Editing a minibinder against a Phytophthora protein

The target was the No apical meristem-associated C-terminal domain-containing protein from Phytophthora, possibly just one domain of it.

Target sequence: MSKSRGPNFQLDEDKALCQAWLNTSGDGGTGTNQTGDDFYKRVKATFDEELRENDKWVAERNYRPLSNRLSTISHDVSKFVACHAKVSALEPSGCTQTDIEHQAIELYESVKKNGNFRFLQCWYILKDAPKWGAWHARKEAKQTQKTKTSRKNIFSTTR

Starting binder: MSNEEIREKLKEIRRHINLSLMLINQILLKTGPDEYPEVRKSLKSMDRSLQKAYDEADRAIKEVQ

All structures and binding effects described here are computed predictions, and none should be taken as an experimental result.

Round 1 made the edits L21Q+Q26V in the binder's first helix. L21 only grazed target L11 and Q121, while Q26 lay against target Y124. For this variant, predicted affinity declined sharply. No reliable bound structure emerged, so neither edit could be singled out, and the starting design remained the template.

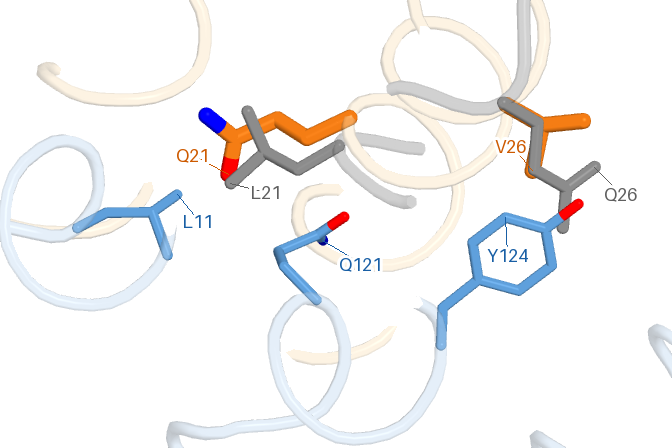
L21Q+Q26V laid onto the earlier pose near target L11, Q121 and Y124, with old side chains gray, new ones orange and target residues blue. These views use one predicted model apiece and draw its polar contacts as dashes; the description keeps to bonds found in a majority of the models.

Round 2 tried Q51F in the second helix, where the glutamine rested on target L11 and hydrogen-bonded to target D12. The variant was dropped, with far weaker predicted binding. Its placement was uncertain, but phenylalanine cannot make that hydrogen bond, and a bulky nonpolar ring is probably a poor neighbor for a carboxylate.

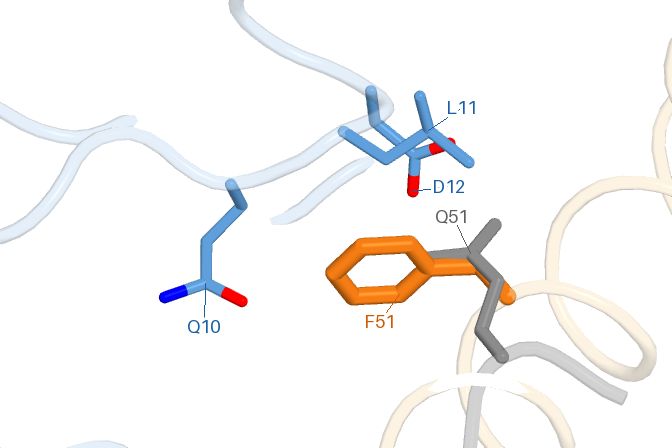
Q51F beside target Q10, L11 and D12.

Round 3 tested D58H, further along that helix, where the aspartate formed a salt bridge with target R118. The modelled hold on the target became much looser, with no dependable pose. A mostly neutral histidine would give up the attraction to the arginine, which may account for some of the loss.

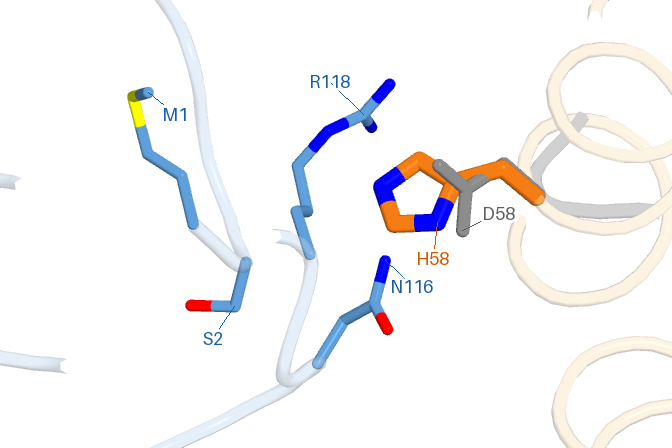
D58H laid onto the earlier pose near target N116 and R118.

Round 4 combined L21F+M22F. Binder L21 was at the fringe, near target L11 and Q121, whereas M22 nestled among target E101, L120, W123 and Y124. The pair was expected to lower affinity greatly, and the complex could not be modelled with confidence. Two adjacent rigid rings may have crowded the interface, though either could have been responsible.

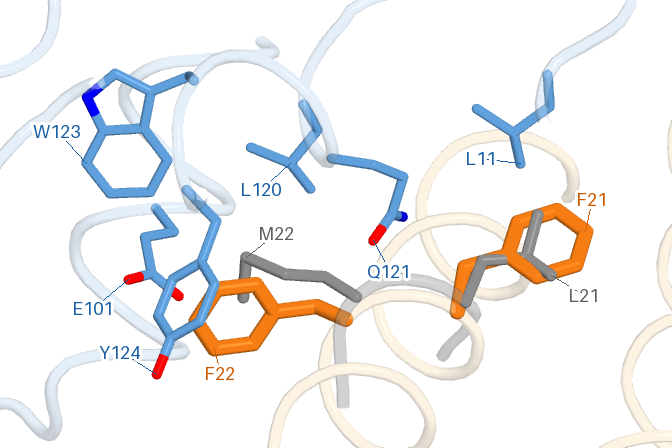
L21F+M22F laid onto the earlier pose near target L11, E101, L120, Q121, W123 and Y124.

Round 5 introduced R15Y in the first helix. The arginine ran across target I105, E106 and E109 and made a salt bridge with E109. Computed affinity fell steeply, and no convincing pose was found. Arginine offers a long stem for packing and a positive tip for this acidic patch, and tyrosine probably could not do both jobs.

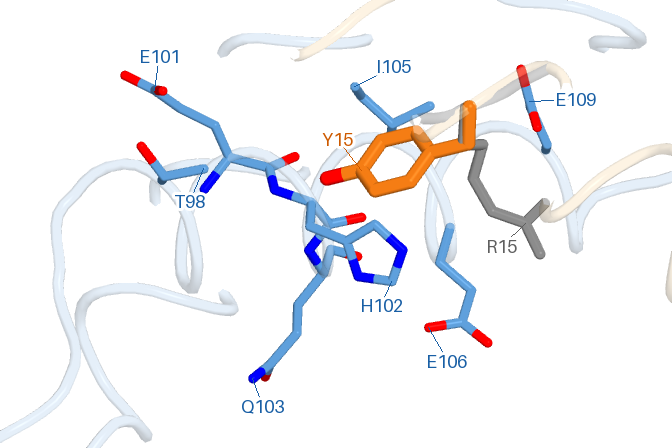
R15Y laid onto the earlier pose near target H102, I105, E106 and E109.

Round 6 paired M22L+L29R. The methionine touched target E101, L120, W123 and Y124, and the leucine leaned on Y124. This variant was predicted to bind better and became the template. Binder L22 kept L120 and Y124, R29 still lay against Y124, and binder L19 lost its contact with L120. With no added contact, the gain had no obvious explanation. The less flexible leucine may have seated more readily than methionine, but the credit belonged to the pair.

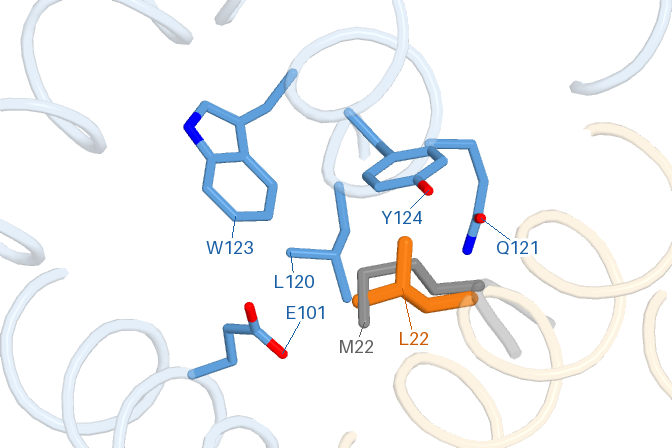
M22L among target E101, L120, Q121, W123 and Y124.

Round 7 turned to D47Y in the second helix, where the aspartate sat close to the like charge of target D12. The predicted hold was looser. The tyrosine only brushed target K15 and Q121, so removing an apparent repulsion bought no real packing. D47 had formed a salt bridge with target K56 in the starting model and may have been more useful than it looked.

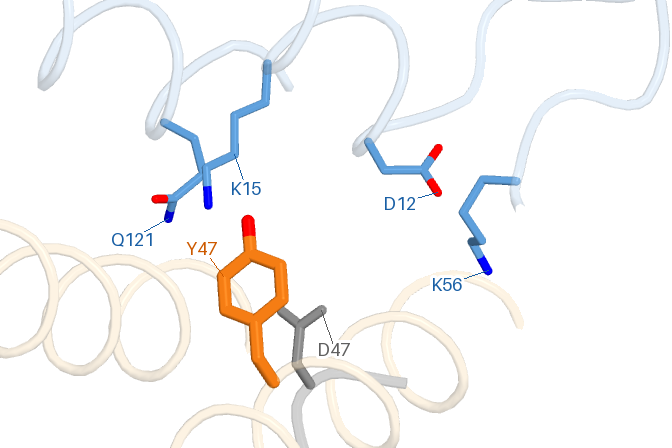
D47Y near target D12, K15, K56 and Q121.

Round 8 made N18D in the first helix. The asparagine touched target L120, hydrogen-bonded to the backbone of target F117, and used its own backbone to bond with target Q121. The edit was expected to raise affinity and was carried into the template. Aspartate gave up the F117 bond, kept the other contacts and added a hydrogen bond to Q121. Binder R15 also shifted its packing from target E109 to H102. A carboxylate is a strong acceptor for a glutamine amide, which plausibly made the trade worthwhile.

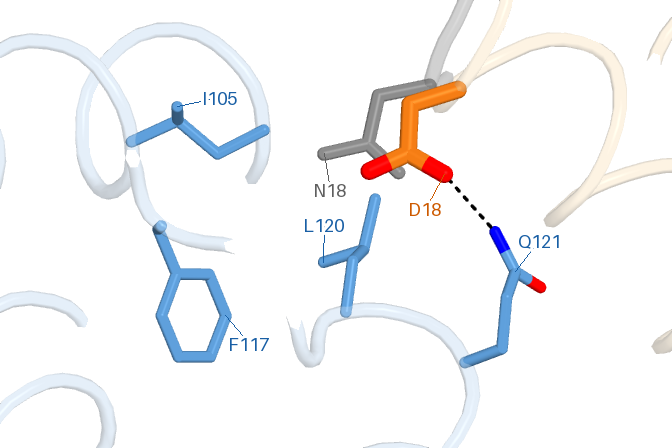
N18D among target I105, F117, L120 and Q121.

Round 9 tried R15Y+L21Q. Binder R15 now lay across target H102, I105 and E106, still salt-bridged to E109, and L21 skimmed target L11 and Q121. Predicted affinity declined heavily, without a trustworthy pose. R15Y alone had done as much to the starting design, so the result said little about L21Q.

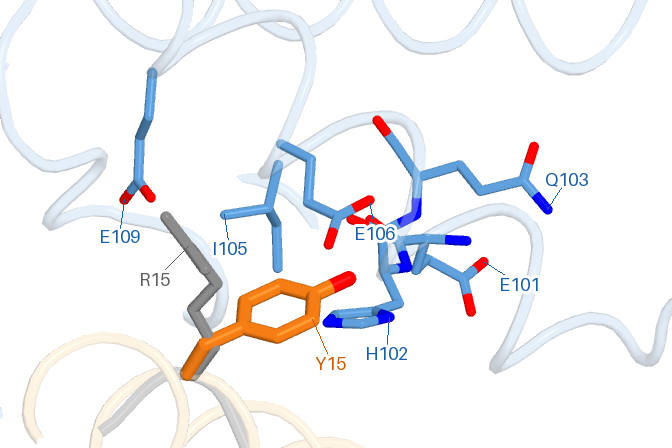
R15Y laid onto the earlier pose near target H102, I105, E106 and E109.

Round 10 combined E12Q+L22T. Binder E12 hydrogen-bonded to target H102 while sitting near the like-charged E106, and L22 contacted target E101, L120 and Y124. The variant was set aside, its modelled binding far worse and its position unresolved. Threonine is short, polar and less comfortable in a helix, so it may have underfilled the leucine's site, but this round could not separate the edits.

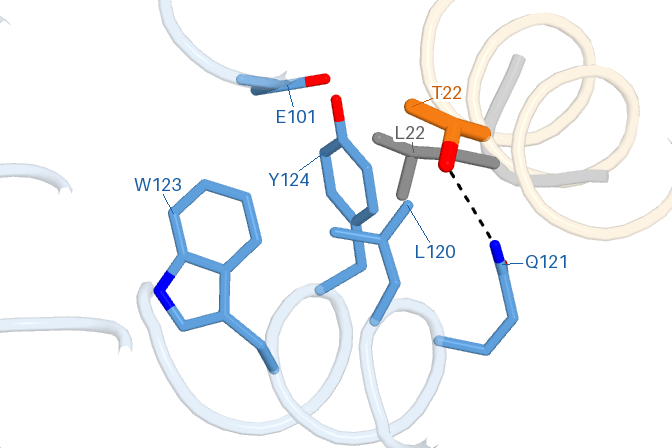
L22T among target E101, L120, Q121, W123 and Y124.

Round 11 tested L21E, at the leucine that made only glancing contact with target L11 and Q121. The computed hold on the target loosened. Glutamate touched the same residues just as lightly, so the contacts did not explain the loss. A charge may be costly in this partly sheltered spot, or the leucine may support the binder's own fold.

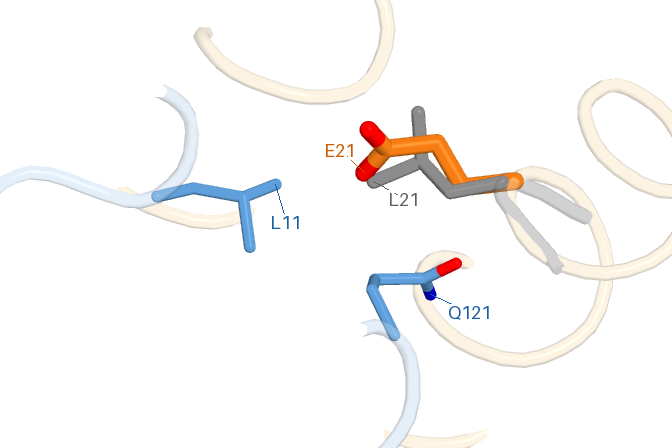
L21E beside target L11 and Q121.

Round 12 took E12Q alone, at the glutamate bonded to target H102 and close to E106. It was expected to lower affinity. The glutamine found no lasting partner, and although binder R15 gained a salt bridge with E106, binder L19 lost target T98. The H102 bond was apparently worth more than relief from the repulsion. The decline was milder than in round 10, suggesting that L22T had added to the damage there.

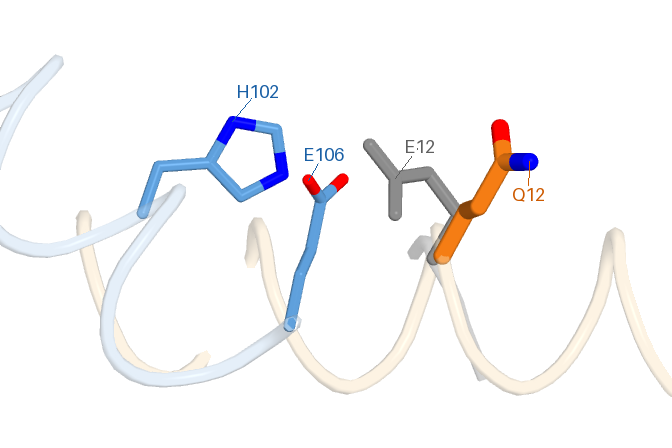
E12Q near target H102 and E106.

Round 13 made Q26L, where the glutamine lay against target Y124. Predicted affinity dropped a long way. The leucine contacted target Q97 instead, and binder L22 picked up W123. Further along the helix, binder E12 lost its H102 bond, and binder R14 traded packing against target N116 for contact with the like-charged R118. The helix seemed to have settled into a poorer position, so a more hydrophobic side chain had brought no benefit here.

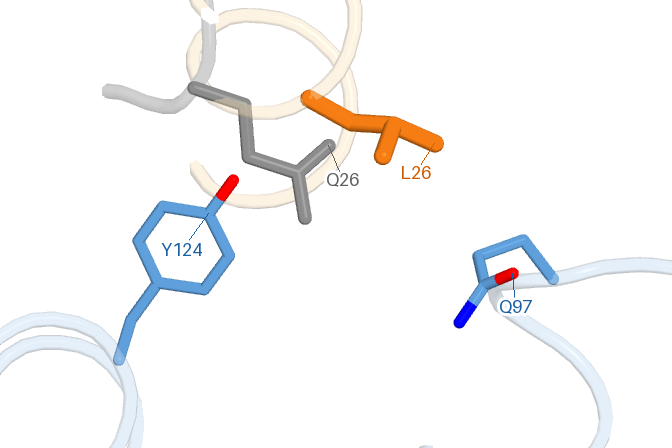
Q26L near target Q97 and Y124.

Round 14 tried N25A in the first helix, where the asparagine only just reached target Q121, Y124 and I125. The variant was predicted to bind worse and was discarded. Alanine did contact Y124, and binder K11 met target N116, but E12 lost its H102 bond and R14 lost its N116 bond while approaching target R118. The small side chain may have let the helix tilt away from those polar partners.

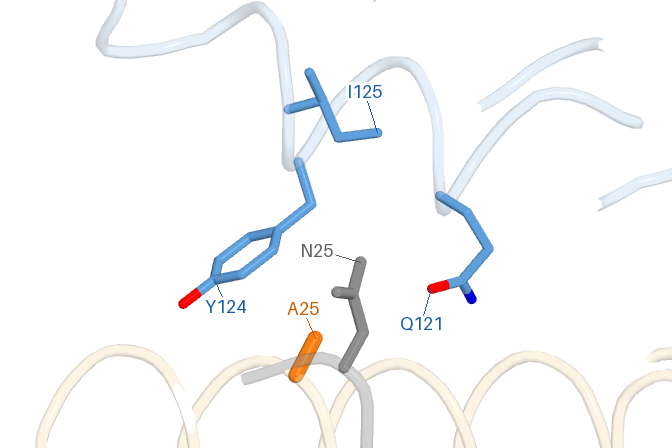
N25A beside target Q121, Y124 and I125.

Round 15 tested N25L, at the same asparagine loosely bordering target Q121, Y124 and I125. The modelled hold became tighter, and the variant took over as the template. Leucine packed firmly against all of those residues, with no contacts lost elsewhere. It probably had the reach that alanine lacked and a nonpolar surface better matched to the tyrosine and isoleucine than asparagine's amide.

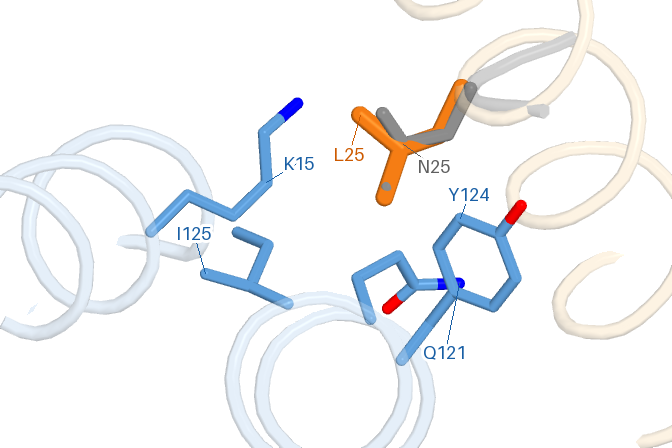
N25L among target K15, Q121, Y124 and I125.

Round 16 made H16N, at a first-helix histidine that grazed target H102. The edit was expected to leave affinity essentially intact, and the template stayed as it was. Asparagine grazed H102 too, while binder R15 lost its packing there at no evident cost. Position 16 seemed to contribute little.

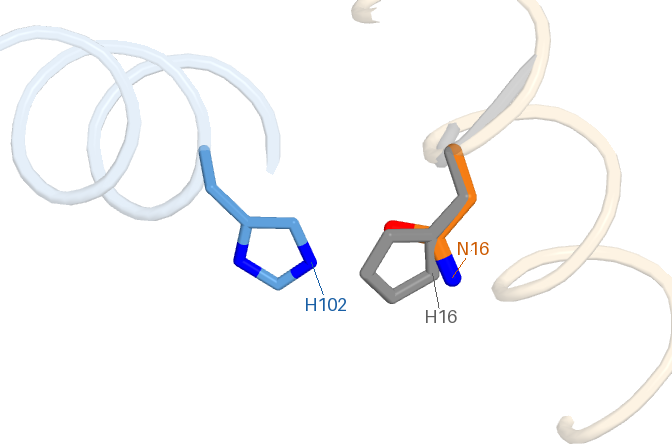
H16N beside target H102.

Round 17 introduced L22H, where the leucine rested against target L120 and Y124. Computed affinity declined severely, and no credible complex was obtained. A polar, rigid ring probably suited this hydrophobic patch poorly. Along with the variants carrying phenylalanine and threonine, it pointed to a preference for an aliphatic side chain of about leucine's size.

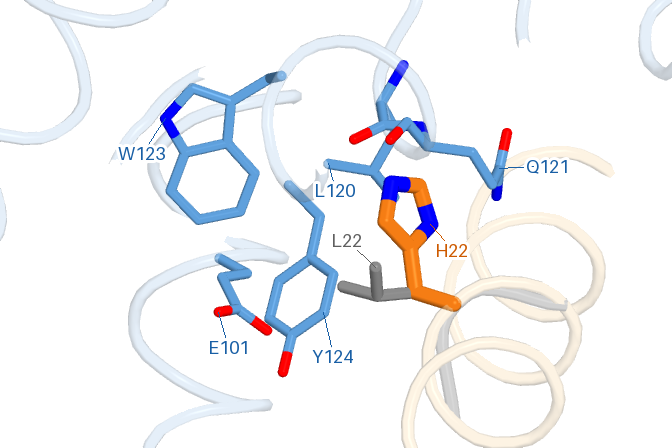
L22H laid onto the earlier pose near target E101, L120, Q121, W123 and Y124.

Round 18 tried R29M. In the current template, the arginine lay along target Y124 and hydrogen-bonded to target Q19. The prediction showed neither gain nor loss, so R29 stayed. Methionine kept the Y124 contact without the hydrogen bond, suggesting that a long side chain against the ring mattered more than a charged tip.

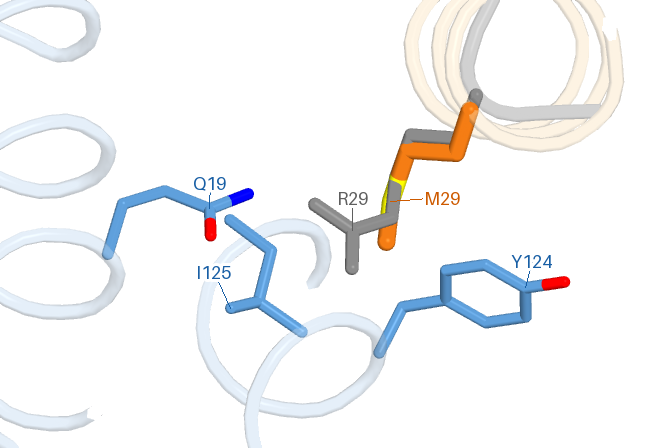
R29M near target Q19, Y124 and I125.

Round 19 made L25K, replacing the leucine seated against target Q121, Y124 and I125. The predicted hold was far looser. Lysine kept only Y124 of those partners and brought its charge close to target K15. Binder E12 lost its H102 bond and R14 its packing against N116, which new contacts from binder K11 to N116 and binder L19 to L120 did not offset. Repulsion and poorer packing probably combined to displace the helix.

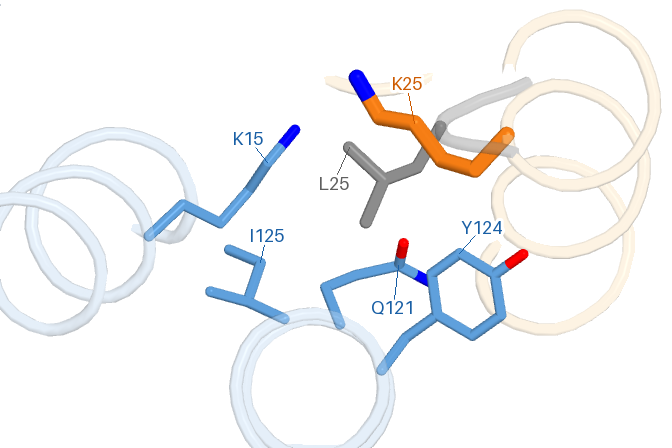
L25K among target K15, Q121, Y124 and I125.

The best design overall came from round 15 and carried N18D+M22L+L25 in place of N25, together with L29R. It had a confidently modelled interface and was predicted to bind far better than the starting design.

Final binder: MSNEEIREKLKEIRRHIDLSLLLILQILRKTGPDEYPEVRKSLKSMDRSLQKAYDEADRAIKEVQ

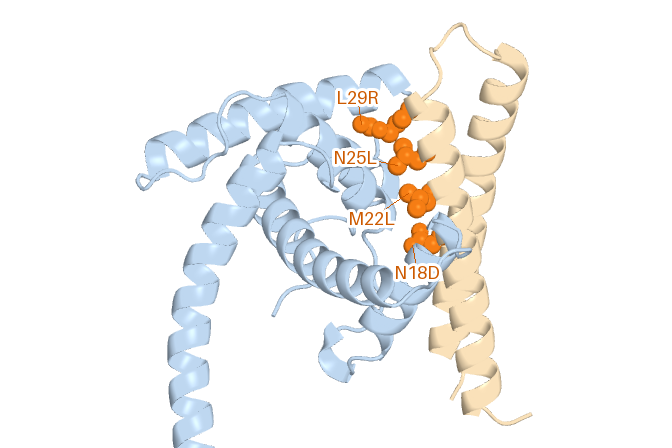
The final complex, with the target pale blue, the binder pale orange and the side chains that differ from the start as orange spheres.

The predictions favor a binder whose first helix lays aliphatic side chains along the target. Binder L19, never edited, covered target T98, E101, H102 and I105. Leucine at 22 suited L120 and Y124, and leucine at 25 suited Q121, Y124 and I125. Glutamine at 26 and a long side chain at 29, arginine or methionine, completed the cover of Y124.

Around that core, the models favor specific polar partners: glutamate at 12 for target H102, arginine at 15 for E109, aspartate at 18 for Q121, and glutamine at 51 for D12, with binder R14 and Y54 hydrogen-bonding to target N116. They also favor keeping L21, D47 and D58, although the final contacts do not show why, and the early salt bridge from D58 was no longer evident.

The predictions argue against rings or small polar residues at 22, alanine or a positive charge at 25, leucine at 26, and aromatics in place of R15, D47 or Q51. They also caution against removing an acid merely because a like charge lies nearby, since doing so at either 12 or 47 weakened the computed binding.